# Side-chain swaps in a minibinder against a Rhodobacterales cyclase

The target is a cyclase from Rhodobacterales.

Target sequence: MQLLLQIDTPDYDGWKSTWDSGAEDRANSGLTQLQLWRAVDHGAAFALLEVHNPAHAKDWLAKETSFGGVTTATFLRTV

Starting binder: SRRRIEVEARTREGRERLVEAAIDAYVEYGESQGLVPDEFEPLTITIRPNSVIVEADEEYEEALREALERAA

Predicted structure:
């Protein structure tokens, strides 16, 4: 199971600093960062995470409610 | 087909409760069908300043609506 995040943020550098500081919390929630992208033409970051435990990912995502904008989280399966 | 549920939530704590409720109901429904997480249909959660939007296959709609109403 994968989790794709789109994080709209007016401050990428501030977001990235907070994101990097949270690496241990993500790991403890069973999330492995597979990719991280920055949108070319607008204020957004995209993260692809492997989900090892949906219940732990739930607790993490619930706390991850805003970086000053809209967050879209999609739980995905391989087809 | 996919269904879209929008629930108003103006506090961070309210949005957190809705996110937790949606994922709990999604996992609980999938497991009740004998599925493992890699077999679940996609779930999308959009967290906005004043609302949470949940999108999933119509199969999940009743479980999601019930959970979101309880958590609202």

All structures and binding changes described here are computational predictions, and none has been confirmed by measurement.

## The first helix and the pairing strand

The first mutant, D24E/E39Y, replaces binder Asp24, which forms a salt bridge with target Lys58, and Glu39, which grazes target Arg77. In the starting design, the pair is predicted to be strongly unfavorable to binding and is dropped. No reliable bound arrangement emerges, so contacts cannot show which swap is responsible.

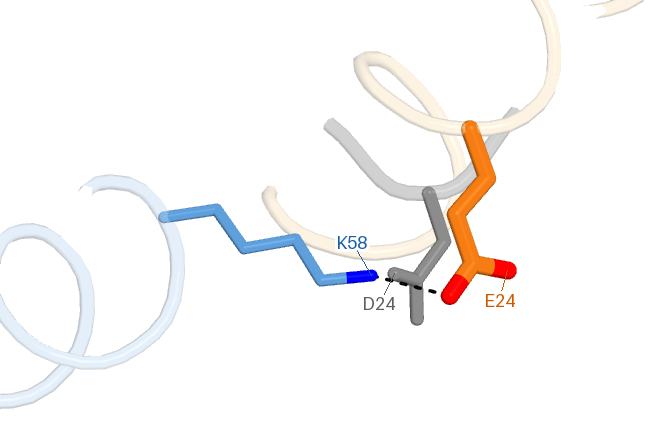
D24E is shown near target Lys58, with the old side chain in gray, the new one in orange and the target in blue. These views use one predicted model apiece and draw its polar contacts as dashes; the text follows the consensus of the predictions, so the two can differ.

I23V/Y26W alters binder Ile23, which rests against target Lys58 and Phe75, and Tyr26, which only brushes that phenylalanine. Modelled binding rises, and this mutant becomes the incumbent, the design on which further swaps are made. Val23 keeps the same partners, while Trp26 lies against target Met1 and Phe75. The larger indole plausibly covers more nonpolar surface, although neither swap is tested alone.

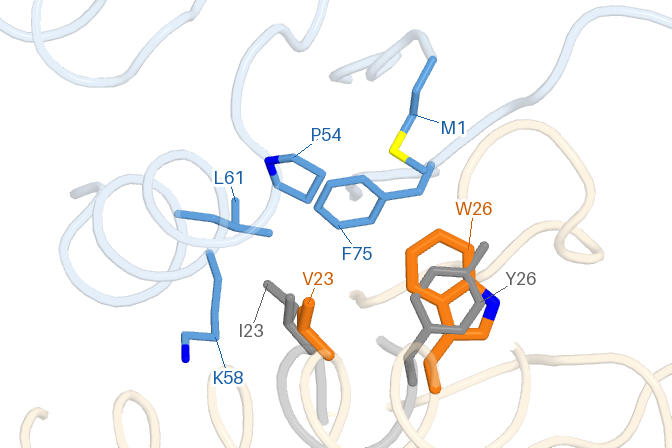
I23V/Y26W is shown with target Met1, Pro54, Lys58, Leu61 and Phe75.

L43F/I45V changes binder strand residues whose backbones hydrogen-bond to target Phe75 and Ala73, respectively. The computed result is a large loss relative to the incumbent. Strand pairing persists, and Phe43 meets target Phe75, but binder Val23 loses its contact there. The new ring may compete with the helix for that surface.

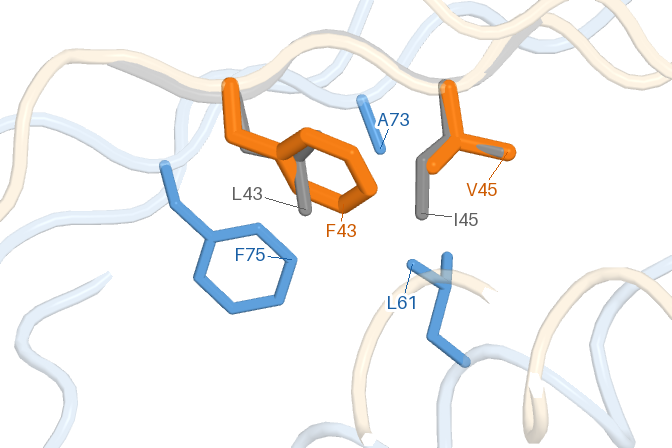
L43F/I45V is shown with target Leu61, Ala73 and Phe75.

## The connecting loop and its flanking helix and strand

In the binder loop, P37L/E41W/P42M replaces prolines touching target Met1 and Leu76, and a glutamate paired with target Arg77. With these swaps, predicted binding goes down sharply, and the incumbent stays. Leu37 additionally reaches target Pro54, Met42 reaches target Thr74, and the binder helix picks up target Ser66 and Phe67. However, the salt bridge disappears and binder Arg48 leaves target Val70, losses that may outweigh the added contacts.

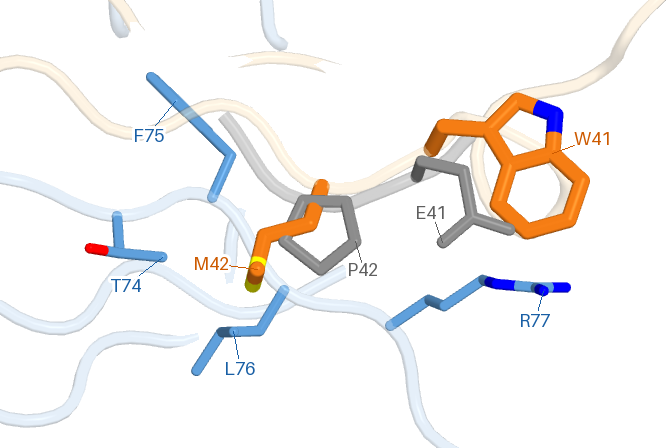
E41W/P42M is shown with target Thr74, Phe75, Leu76 and Arg77.

E16L/V19A alters the binder helix where Glu16 lies against target Ala62, and Val19 against target Leu61 and Ala62. Placed in the incumbent, the pair seems highly unfavorable to modelled binding. Leu16 shifts to target Thr65 and Ser66, Ala19 makes no lasting contact, and binder Arg48 again leaves target Val70. Alanine is probably too short to reach the nonpolar patch that valine covers.

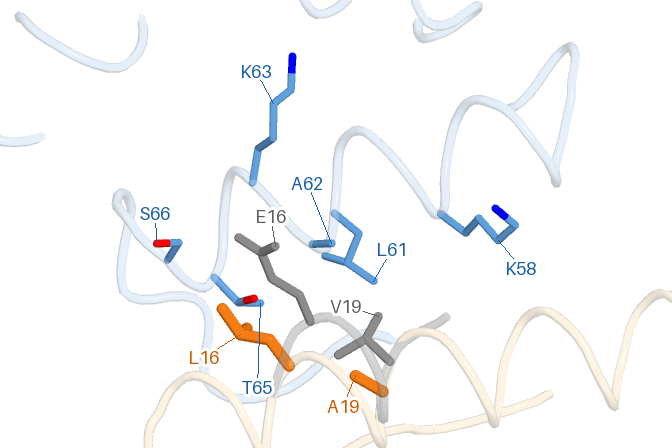
E16L/V19A is shown with target Leu61, Ala62, Thr65 and Ser66.

E39R/L43I/R48Y replaces binder Glu39, at the fringe of target Arg77; Leu43, backbone-paired with target Phe75; and Arg48, lying on target Val70. Predicted binding drops steeply, and the mutant is set aside. Earlier contacts persist and Ile43 adds packing against target Phe75, so the contacts do not explain the loss. Placing a positive charge near target Arg77 could contribute.

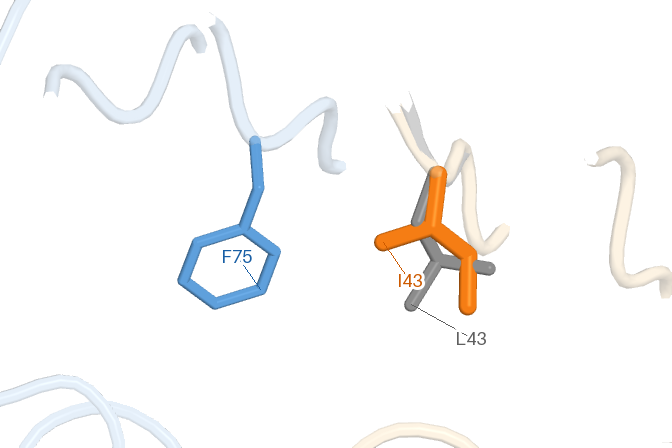
L43I is shown beside target Phe75.

E39V/I47L changes the same peripheral glutamate along with binder Ile47, whose backbone pairs with target Thr71. The prediction is a large loss of binding against the incumbent. Val39 remains marginal, and Leu47 keeps the pairing while touching target Thr65. Binder Arg48 loses target Val70, suggesting that altered branching next door may displace this end of the strand.

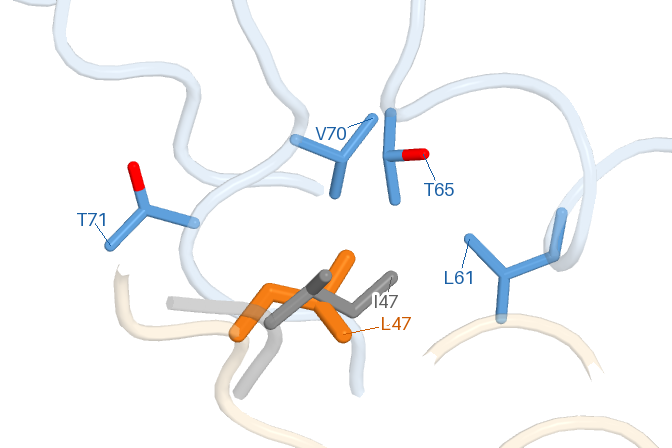
I47L is shown with target Leu61, Thr65, Val70 and Thr71.

R12Y/E16Q/R48I replaces binder Arg12, which skims target Thr65, together with Glu16 and Arg48, which contact target Ala62 and Val70. When these swaps are made, computed binding goes down and the incumbent is kept. Tyr12 hydrogen-bonds to the backbone of target Lys63, and Gln16 still meets target Ala62, but Ile48 has no stable partner. The shorter side chain may lack the reach needed there.

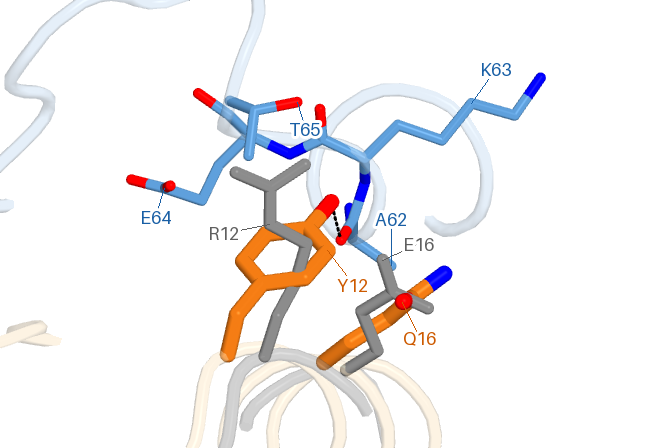
R12Y/E16Q is shown with target Ala62, Lys63, Glu64 and Thr65.

R12H/E39D/L43V shortens binder Arg12 and Glu39, only loosely touching target Thr65 and Arg77, and Leu43, paired with target Phe75. In the incumbent, the combination appears very unfavorable to predicted binding. His12 stays peripheral, the Asp39 backbone hydrogen-bonds to target Arg77, and Val43 both pairs with and leans on target Phe75. These contacts offer no clear cause.

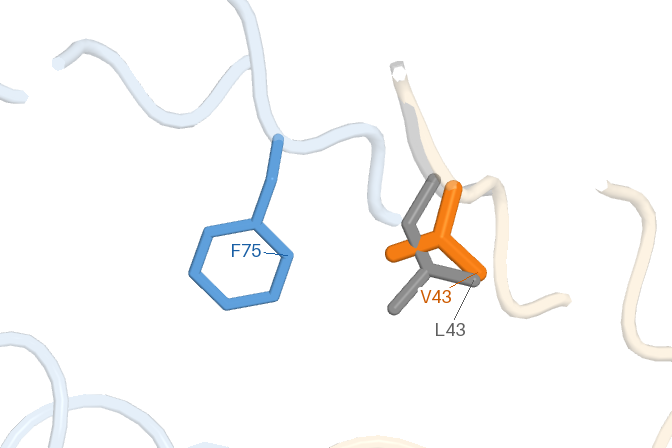
L43V is shown beside target Phe75.

## The nonpolar surface around target Leu61 and Phe75

V19F/P37M enlarges binder Val19, seated on target Leu61 and Ala62, and replaces Pro37, next to target Met1. Modelled binding falls, so neither swap is retained. Phe19 keeps the same partners, and Met37 adds target Pro54. With no contact lost, crowding by the ring or a looser loop are only tentative explanations.

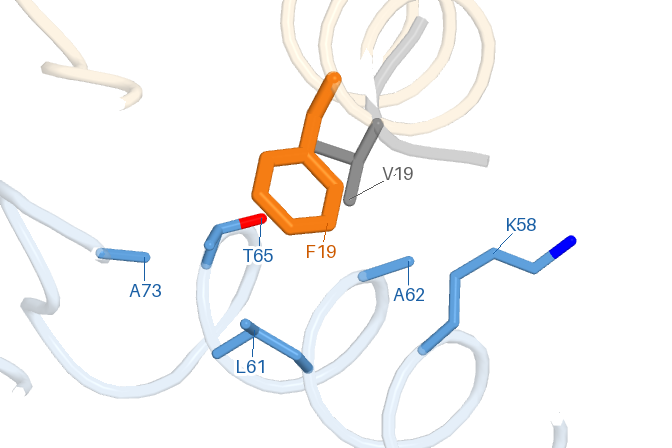
V19F is shown with target Lys58, Leu61, Ala62, Thr65 and Ala73.

V19F/L43N combines that helix swap, facing target Leu61 and Ala62, with a polar replacement for binder Leu43, the backbone partner of target Phe75. The computed outcome is a large loss relative to the incumbent, and the binder cannot be placed with confidence. An amide may be poorly suited to these nonpolar surroundings, although its effect is not isolated.

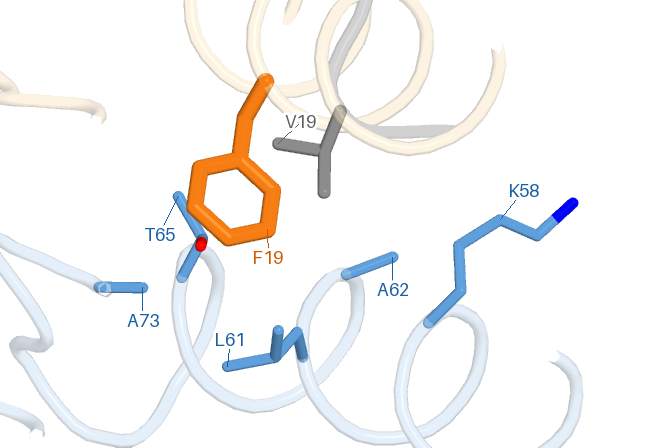
V19F is shown amid target Lys58, Leu61, Ala62, Thr65 and Ala73.

E41D/L43F shortens binder Glu41, the salt-bridge partner of target Arg77, and again replaces Leu43 opposite target Phe75. Making these swaps sends predicted binding far below that of the incumbent. The salt bridge and backbone pairing survive, and Phe43 sits against target Phe75. The contacts leave the loss unexplained, but a second setback involving Phe43 suggests that its bulk fits poorly.

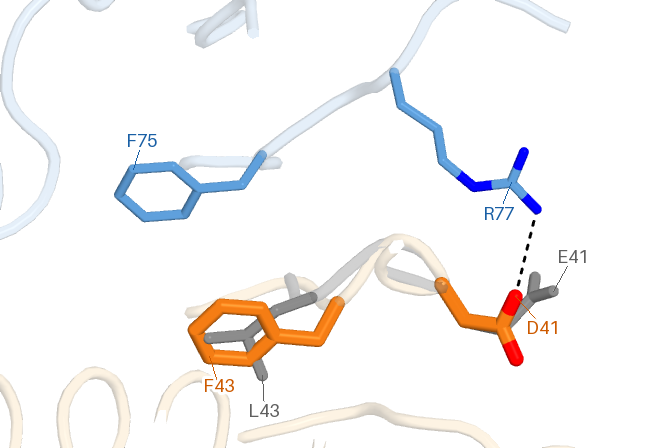
E41D/L43F is shown with target Phe75 and Arg77.

P37L/L43W replaces binder Pro37, touching target Met1, and Leu43, paired with target Phe75. The pair is predicted to be strongly unfavorable in the incumbent, and no dependable complex is obtained. Tryptophan may be too large for this site, consistent with the phenylalanine mutants, though the proline swap could also matter.

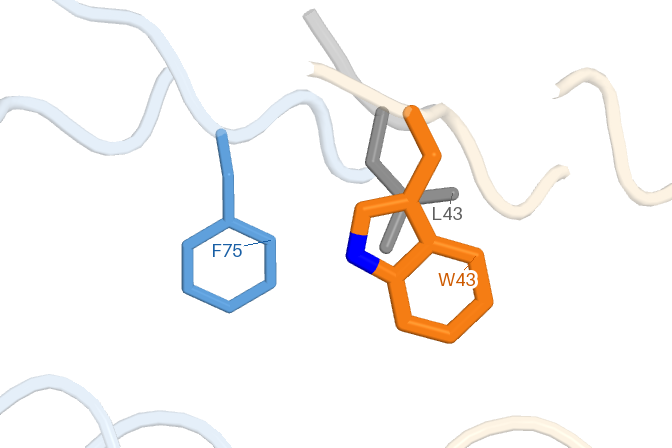
L43W is shown beside target Phe75.

## The target's chain ends and the binder's periphery

P37I/F40N changes binder Pro37, against target Met1, and Phe40, whose backbone hydrogen-bonds to target Arg77. Computed binding drops, leaving the incumbent in place. Ile37 touches target Met1 and Pro54, but Asn40 scarcely reaches target Arg77. The missing hydrogen bond may reflect a change in loop shape.

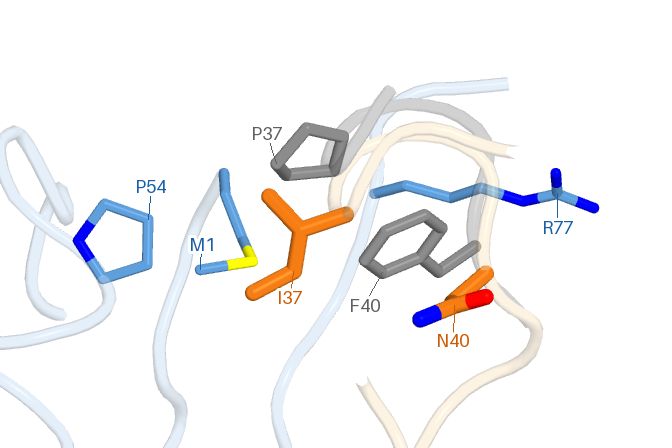
P37I/F40N is shown with target Met1, Pro54 and Arg77.

A25G/A72Q replaces binder alanines in the first helix and at the C-terminus, neither in sustained contact with the target. The predicted result is a gain, and this mutant becomes the incumbent. Gly25 and Gln72 also lack lasting target contacts, so the interface does not account for the improvement.

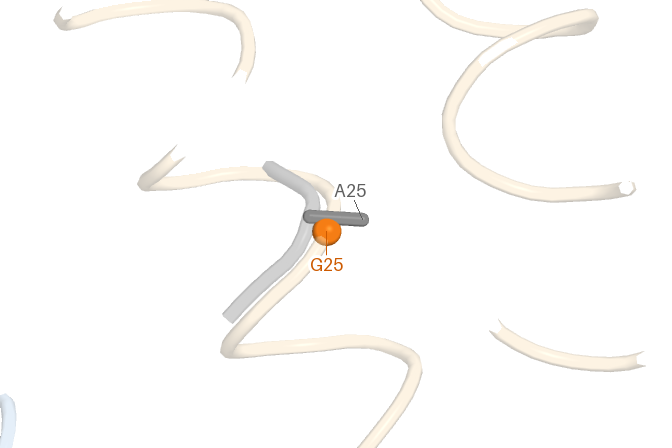
A25G is shown, with no target residue near enough to be drawn.

## Charged residues along the helix, loop and strand

E16R/F40L/L43I alters binder Glu16, against target Ala62 and Lys63; Phe40, backbone-bonded to target Arg77; and Leu43, which now both pairs with and rests on target Phe75. With these swaps, modelled binding goes up, and all three are carried forward. Arg16 touches target Ala62, while Leu40 and Ile43 preserve their predecessors' contacts. Binder Pro42 regains target Leu76, and binder Glu20 leaves target Lys58. A subtle reseating of the loop may help, but no single swap earns the credit. Because L43I also appears in an earlier losing mutant, the accompanying changes seem to matter.

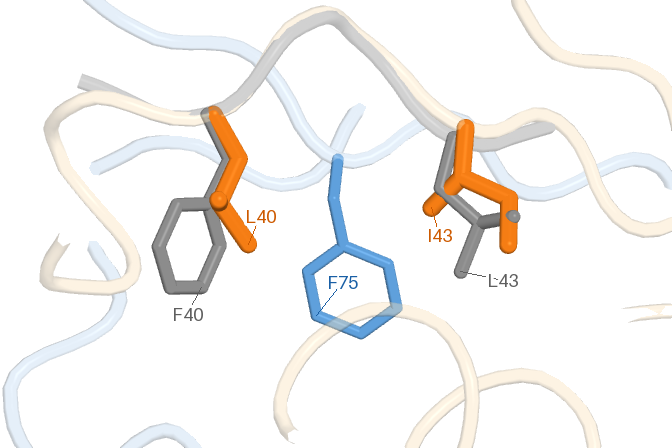
F40L/L43I is shown with target Phe75.

P37K/D38E replaces binder Pro37, now against target Pro54, and Asp38, which contacts target Met1 and hydrogen-bonds to its backbone. Placed in the incumbent, the pair seems unfavorable to predicted binding. Lys37 keeps target Pro54, but Glu38 loses target Met1 and merely grazes target Arg77. The extra methylene probably carries the carboxylate out of hydrogen-bonding position.

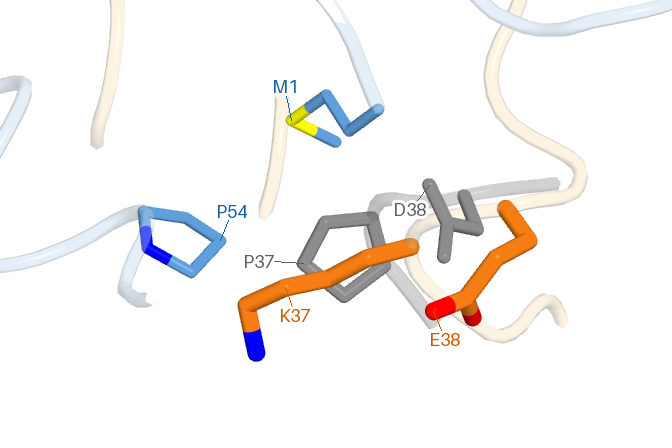
P37K/D38E is shown with target Met1 and Pro54.

D24Y/R48K replaces binder Asp24, salt-bridged to target Lys58, and Arg48, resting on target Val70. Modelled binding falls steeply, and the incumbent stands. Lys48 maintains its contact, whereas Tyr24 has no persistent partner. Loss of the charge pair is the likeliest cause, though the swaps are not separated.

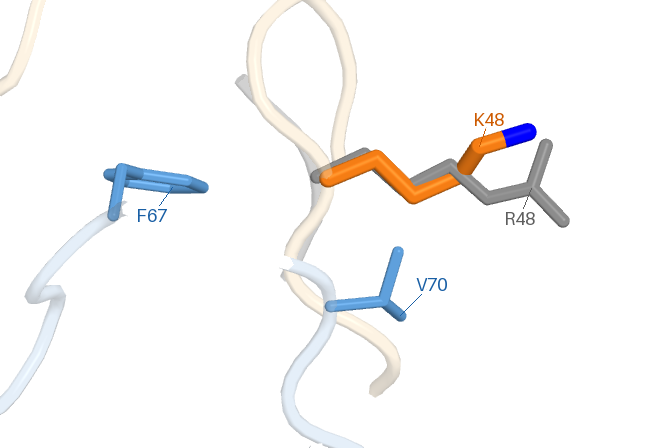
R48K is shown with target Phe67 and Val70.

## The whole interface

The best design carries E16R/I23V/A25G/Y26W/F40L/L43I/A72Q. It is predicted to bind far better than the starting binder, and its interface is modelled with confidence.

Final binder: SRRRIEVEARTREGRRRLVEAAVDGWVEYGESQGLVPDELEPITITIRPNSVIVEADEEYEEALREALERAQ

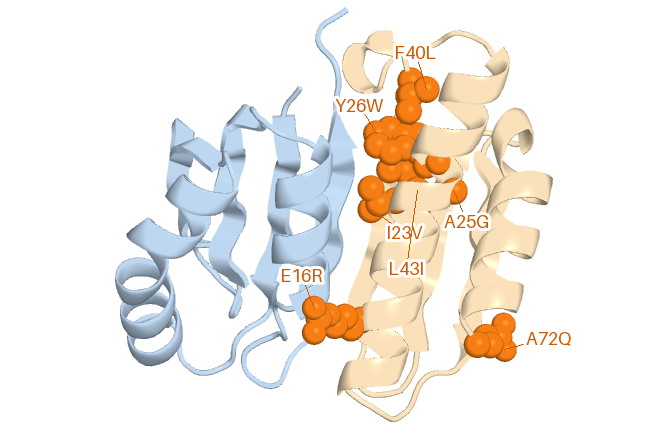
The final complex is shown with the target in pale blue, the binder in pale orange and side chains that differ from the start as orange spheres.

The predictions favor a binder strand whose Ile43, Ile45 and Ile47 backbones pair with target Phe75, Ala73 and Thr71, followed by Arg48 lying on target Val70. On the binder helix, they favor compact valines at 19 and 23 against target Leu61, Ala62 and Lys58, a broad aromatic Trp26 over target Met1 and Phe75, and Asp24 salt-bridged to target Lys58. In the binder loop, the preferred arrangement keeps Pro37, a short Asp38 bonded to the backbone of target Met1, and both Glu41 and the backbone of residue 40 engaging target Arg77.

Every mutant combines swaps, so preferences at individual positions remain inferences. Binder position 43 appears to suit leucine or isoleucine, whereas mutants with aromatic, smaller or polar residues there all fare much worse. The predictions also disfavor mutants that resize binder Val19, replace Pro37, Glu39 or Arg48, or alter the acidic residues at 24, 38 and 41. Added nonpolar contact alone is a poor guide to predicted binding, especially when it comes at the cost of a salt bridge or hydrogen bond.